The target is the flagellar basal body rod protein FlgB from Undibacterium.

Target sequence: MTHNLQSVTTATVGLALDAATLRHQAIANNIANVNTEGYVPVQINFASYMEQLEQLSAPTQGKGSQKHSIGQLELEPVFDVNGNPAKVSLDTEVAAMAHNTVQYQALIKALNRHYAIMSSAVTDGKK

Starting minibinder: MKELKKMRREILKLIFDANFDLLSPSQKSRFVKIMIRLIKQDDDDDDDDDEEVIEYFLEKLKQ

Here is the predicted structure of the unmutated complex.
């Protein structure tokens, strides 16, 4: 048996980074197709994202449930109330891309800090 | 110990702030419940700092 030291915090950040990566791809696709007739914009599927977060929030059972099917984060098409493709606004998509980049960088910094704290706790000989 | 718990709270607040405004009203309620469970997962003790973050999430849900 191997000890898995991966914390729920590390798994949660990893999921959030994956979501930010996928969100970046969606926004880039929408921008690239802003003038494409018939294009249906995409966004992250928040239902699947929240399902993954909810699985991480569940109490650890230690019984068979370690082998859970990791649902993949998904993109989904965006339609208006009439069933037509949603309108893409370039200004909105560019602002969303900048915001997503800042959030991704903040998560990376937080993860690195988390690992640095964990590494100090294991290897700190106490001078 | 305390540093890891503080960093965990900061990380969960970052994740909350990145996503909350993108959600529908029904998704916001579910998301807050999930985030509160994540905050409390490491121990069952009531921590004043955990409660501050939980209140932040709940205030955002109320407006």

All structures and binding effects here come from computation, and none has been measured.

The first design pairs M7E with I15V in the binder's first helix. M7 rests against the target's A110, R113 and H114, and I15 against its T12 and A16. The pair is likely a wash, so the starting sequence remains the parent. E7 forms a salt bridge with target R113 and trades A110 for I117, while V15 keeps the same partners. The new charge pairing may simply offset some lost nonpolar surface.

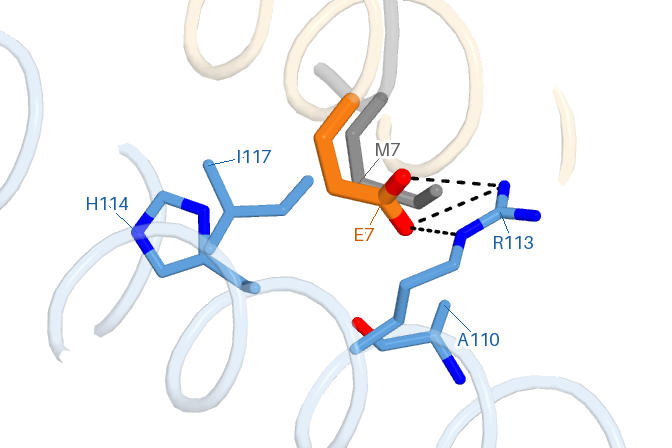
M7E beside target A110, R113, H114 and I117, with the old side chain in gray, the new one in orange and target residues in blue. Throughout, dashed lines are the polar contacts of just the one model drawn; the description keeps to bonds found in a majority of the models.

Next comes N19F, farther along the first helix, where the asparagine hydrogen-bonds to target R23 and touches F46. With N19F, the binder is predicted to grip the target far better, and this design becomes the parent. The ring gives up the hydrogen bond and settles among the target's A16, A19, F46 and Y49. Small alanines beside aromatic rings probably make a hydrophobic hollow that phenylalanine fills much better than a short, polar amide.

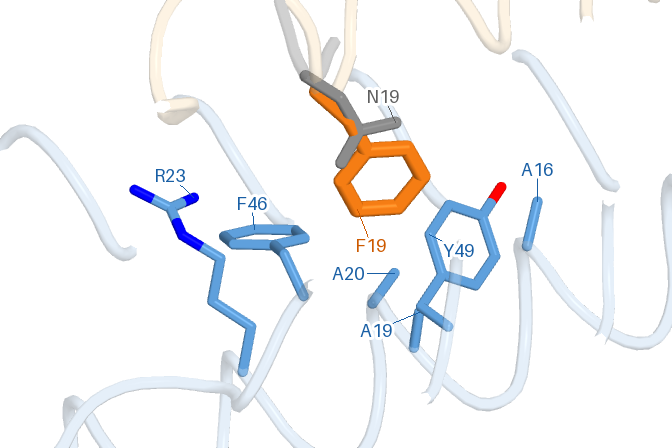
N19F among target A16, A19, A20, R23, F46 and Y49.

R8Y and L14I change first-helix residues that touch target T9 and A106, respectively. This design is probably indistinguishable from the parent, and neither mutation is kept. Y8 spreads over the target's L5, V8 and T9, and I14 adds L107. Elsewhere, binder F19 loses target A16 and hydrogen bonds to target S57 disappear, which may cancel the gains.

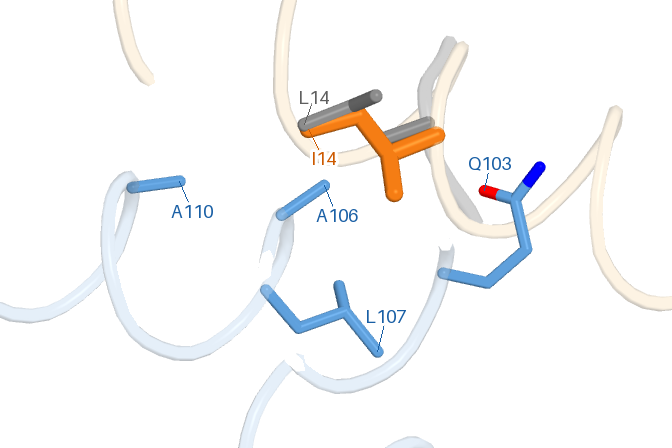
L14I near target Q103, A106, L107 and A110.

In the second helix, F31Y and L38N come together. F31 lies against target M50 and L53, and L38 against target L53 and S57. The modelled grip of this variant loosens. Y31 adds the target's Y49, while N38 touches its V8 and hydrogen-bonds to S57 and the backbone of L53. Both mutations bring polar groups into greasy surroundings, and the new bonds may not repay the cost of shedding water.

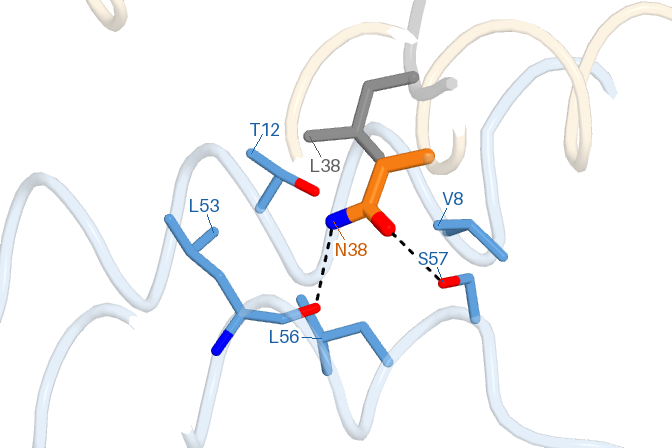
L38N with target V8, T12, L53, L56 and S57.

D43S alters a binder loop residue that has no lasting contact with the target. Its predicted effect on binding is neutral. The serine finds no steady partner either, so this position probably matters little to the interface.

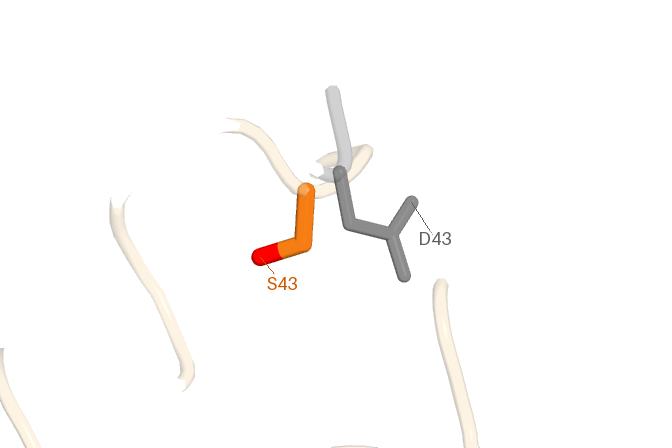
D43S, with no target residue near enough to draw.

L22N and R37Q change one residue in each helix. L22 leans on target R23 and F46, while R37 makes a salt bridge to target E54 and a hydrogen bond to S57. Predicted binding holds, and the parent stays. N22 still touches the target's F46 and now hydrogen-bonds to R23, while Q37 keeps the bond to S57 but loses the salt bridge. This looks like an even exchange of polar contacts.

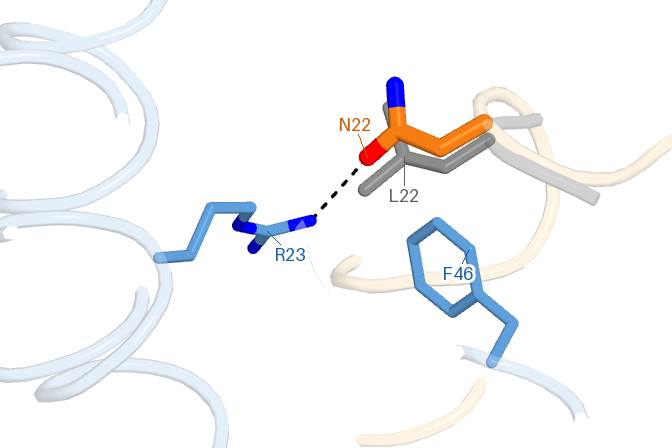
L22N beside target R23 and F46.

L4F and R8V sit early in the first helix, where L4 meets target I117 and M118, and R8 meets target T9. The pair is likely a setback. F4 adds the target's Q6 and A121, and V8 adds L5, but binder M7 loses target A110 and contacts with target S57 thin out. The bulky ring may shift the binder, or valine may suit the helix poorly.

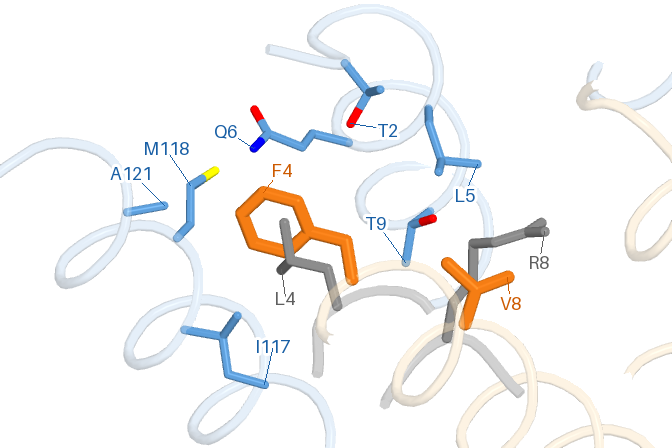
L4F and R8V near target L5, Q6, T9, I117, M118 and A121.

The next design combines L12E with F31Y. Binder L12 only grazes target T12, while F31 sits against target M50 and L53. With these mutations, the binder is expected to grip the target worse. E12 merely brushes the target's T9, and Y31 again reaches Y49. Both designs containing F31Y fall behind, which casts suspicion on its hydroxyl, although the mutation is never tested alone.

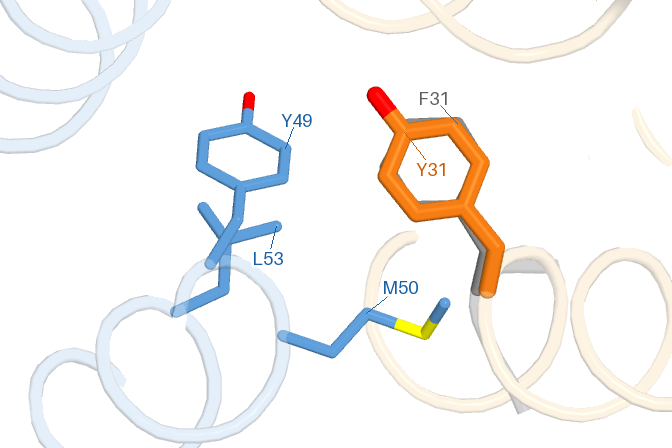
F31Y alongside target Y49, M50 and L53.

R30L and M35K both fall in the second helix. R30 touches target M50 and pairs with E54, and M35 has only a glancing contact with target L53. This design is probably far looser than the parent. It cannot be placed reliably on the target, so there are no new contacts to read. One possibility is that lysine puts a charge where methionine supported the binder's own fold.

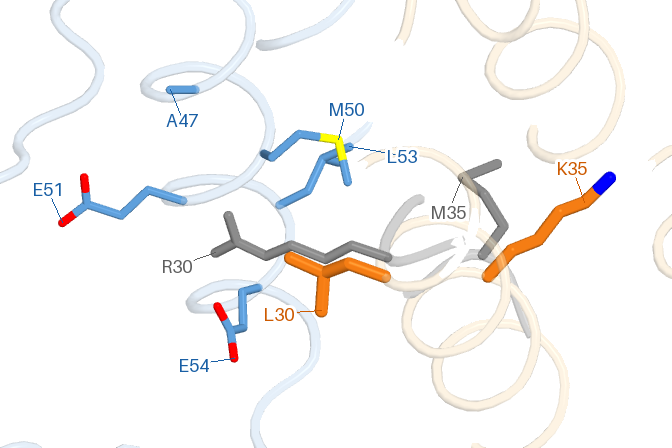
R30L and M35K with target A47, M50, E51, L53 and E54.

R30D on its own reverses the charge of that same arginine beside target M50 and E54. The computed grip neither tightens nor loosens. The aspartate loses the salt bridge and hardly reaches M50, suggesting that neither arginine contact is essential. That points toward M35K as the trouble in the previous design, without clearing R30L.

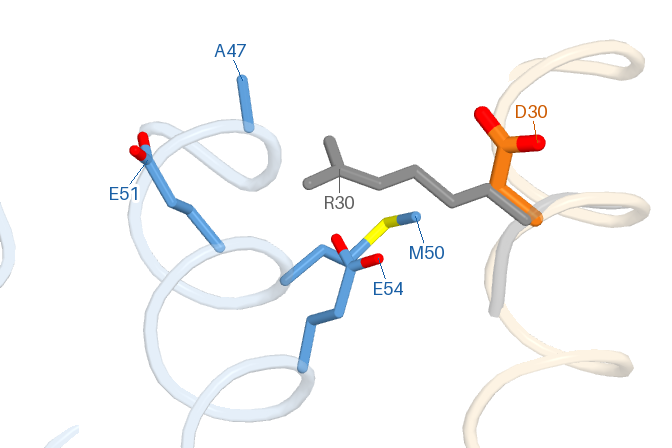
R30D near target A47, M50, E51 and E54.

L38T replaces the second-helix leucine that rests on target L53 and S57. Its predicted effect on binding is detrimental. The threonine leaves both partners and touches target V8 instead. A shorter, partly polar side chain probably cannot fill the space as leucine does.

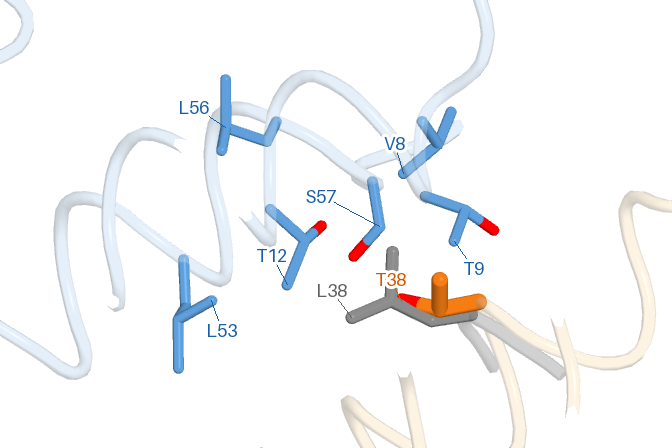
L38T among target V8, T9, T12, L53, L56 and S57.

R30Q puts a neutral amide in place of the arginine that meets target M50 and E54. Binding is predicted to hold, and the parent is unchanged. Glutamine stays against M50 without the salt bridge, further evidence that this charge pair contributes little.

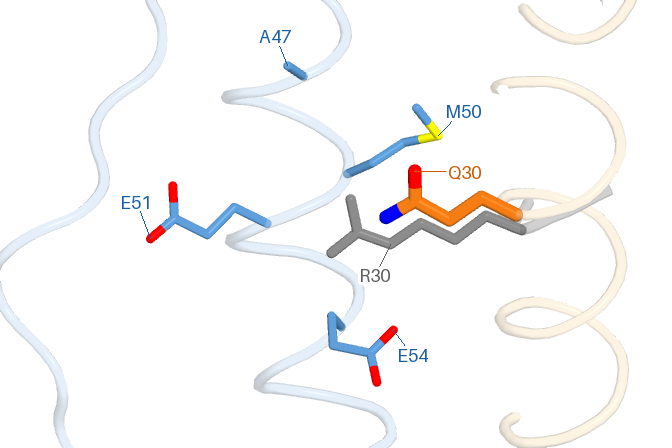
R30Q near target A47, M50, E51 and E54.

E3L and Q27E lie near the start of each helix, where E3 touches target I117 and Q27 touches target M50. Together they are likely a wash. Each new side chain keeps the old partner, though one loses a charge and the other gains one. Both positions may be exposed enough to accept either chemistry.

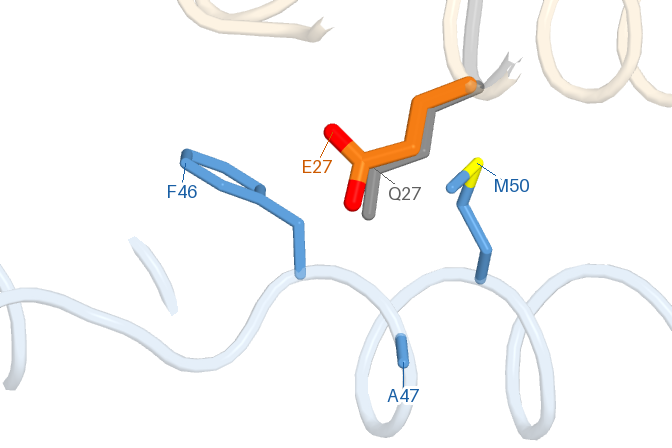
Q27E beside target F46, A47 and M50.

M7N and R8Y change neighbors in the first helix. In the parent, M7 lies along target A110, R113, H114 and I117, and R8 touches target T9. With this pair, the binder is predicted to grip the target better, and both mutations join N19F in the new parent. N7 hydrogen-bonds to the backbone of target A110 while staying against R113 and I117, and Y8 covers the target's L5, V8 and T9. A well-placed amide and a broad ring plausibly complement each other. R8Y made no clear difference alongside L14I, so the tyrosine alone cannot be given the credit.

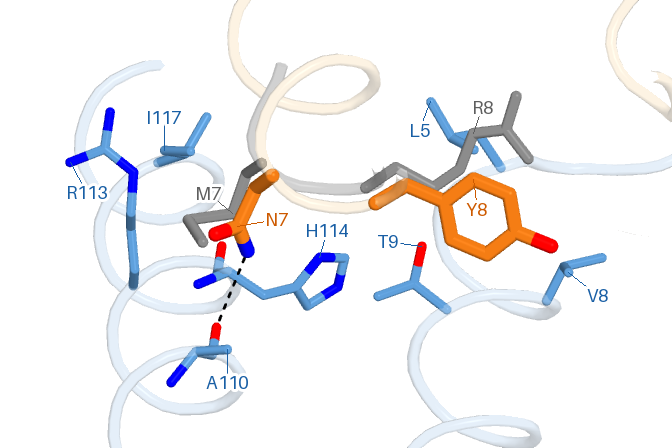
M7N and R8Y with target L5, V8, T9, A110, R113, H114 and I117.

A18G removes a first-helix methyl group that rests on target Q103. The design is probably no tighter or looser than the parent, and it is not kept. Glycine only skims the target's H99 and Q103, so the methyl contact seems to be worth little.

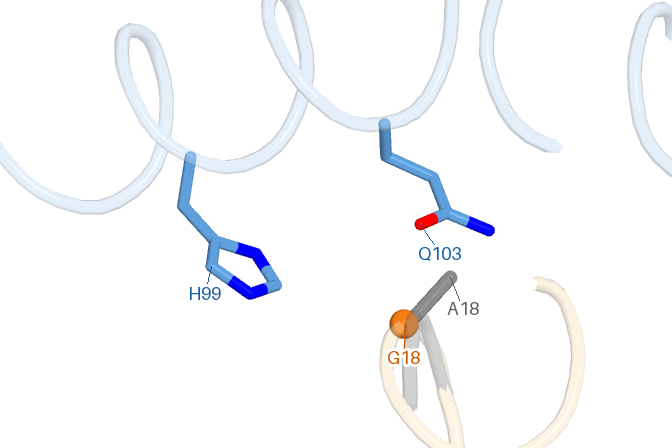
A18G near target H99 and Q103.

A18S changes that same alanine beside target Q103, while L22A shortens the leucine lying on target R23 and F46. The predicted grip of this variant loosens. S18 hydrogen-bonds to Q103 and, through its backbone, to R23, but A22 retains only F46. Lost bulk at binder position 22 may outweigh the new bonds, though the serine could carry a cost of its own.

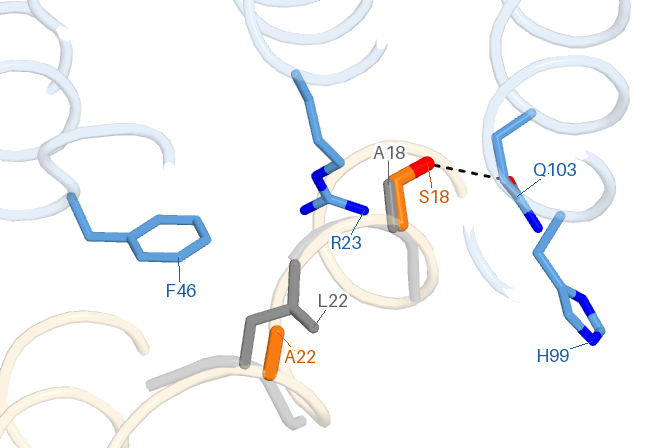
A18S and L22A with target R23, F46, H99 and Q103.

L38I reshapes a leucine that, in the current parent, touches target L53, L56 and S57. The computed effect on binding is unfavorable. Isoleucine keeps L53 and S57 but loses L56. It is just as large and as greasy as leucine, so branching next to the backbone, a feature it shares with threonine, is the likely problem.

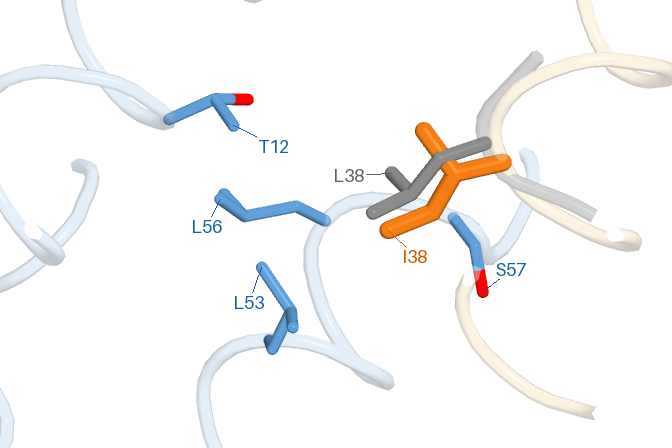
L38I among target T12, L53, L56 and S57.

E3W and Q41Y introduce aromatic rings. E3 touches target I117, and Q41, in a binder loop, hydrogen-bonds to the backbone of target L56. Modelled binding holds, and neither mutation is carried forward. W3 still meets only I117, and Y41 exchanges the hydrogen bond for contact with target L5. Extra bulk seems to buy little at these sites.

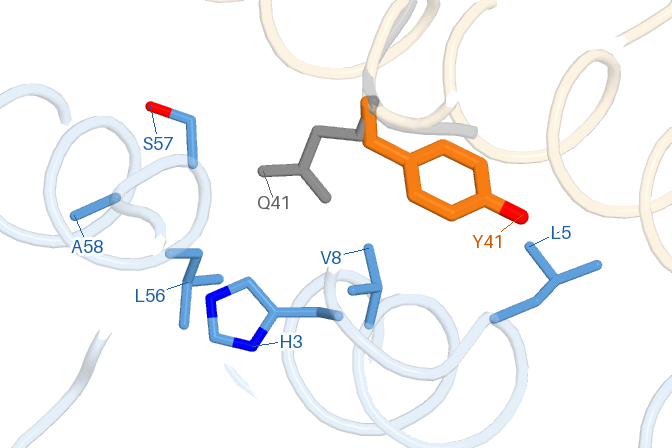
Q41Y near target H3, L5, V8, L56, S57 and A58.

M1S and L23M both fall outside the binder's helices. Its M1 has no stable target contact, while L23, in the loop between the helices, rests on target F46. The pair is likely an improvement and is carried forward. S1 stays free, M23 touches the same F46, and binder L4 loses target M118, so the contacts do not explain the gain. Flexible methionine might fit the ring more comfortably, but either mutation could be responsible.

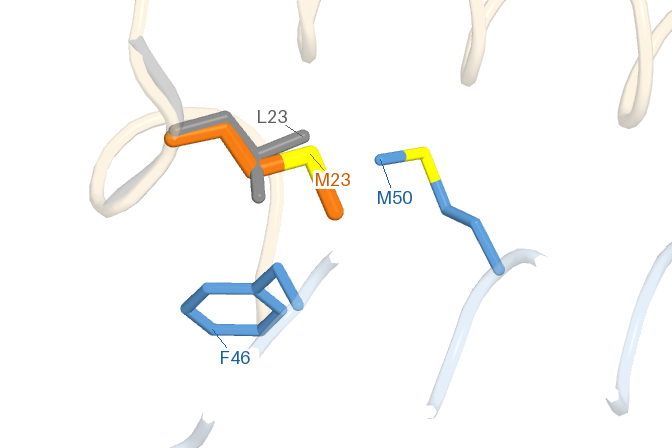
L23M beside target F46 and M50.

The best design overall carries M1S, M7N, R8Y, N19F and L23M. It is predicted to bind far better than the starting minibinder, and its interface is modelled with confidence.

Final sequence: SKELKKNYREILKLIFDAFFDLMSPSQKSRFVKIMIRLIKQDDDDDDDDDEEVIEYFLEKLKQ

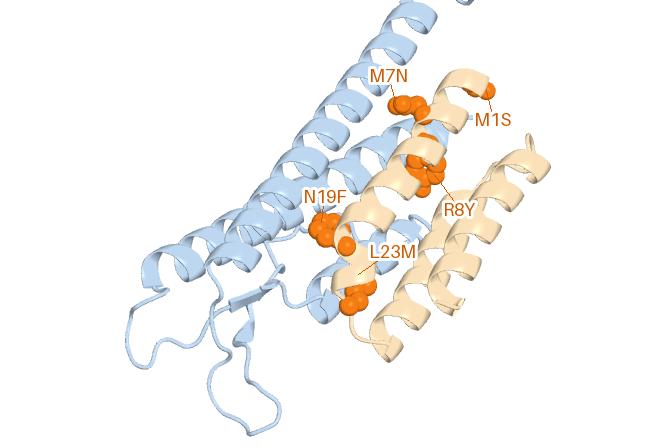
The final complex, with the target in pale blue, the binder in pale orange and the side chains that differ from the start as orange spheres.

Above all, the predictions favor a large hydrophobic ring at binder position 19, where phenylalanine meets the target's A16, A19, F46 and Y49. They also favor asparagine at 7 together with tyrosine at 8, the first bonding to the backbone of target A110 and the second covering target L5, V8 and T9. Binder I11, L14 and I15 form a nonpolar strip between these sites. Around target F46, the preferred binder has leucine at 22 and methionine at 23, the latter tested only with serine at 1.

On the second helix, binder F31, I34 and L38 cover the target's surface from M50 to S57. Position 38 appears to need leucine's shape, since asparagine (in a pair), threonine and even isoleucine all lower predicted binding. Binder positions 3, 27, 41 and 43 look tolerant, and the salt bridges from 30 and 37 look dispensable. The predictions argue against designs with tyrosine at 31 and against the pairs L4F with R8V, A18S with L22A, and especially R30L with M35K. On the whole, they favor well-fitted nonpolar side chains, with hydrogen bonds added where they cost little of that fit.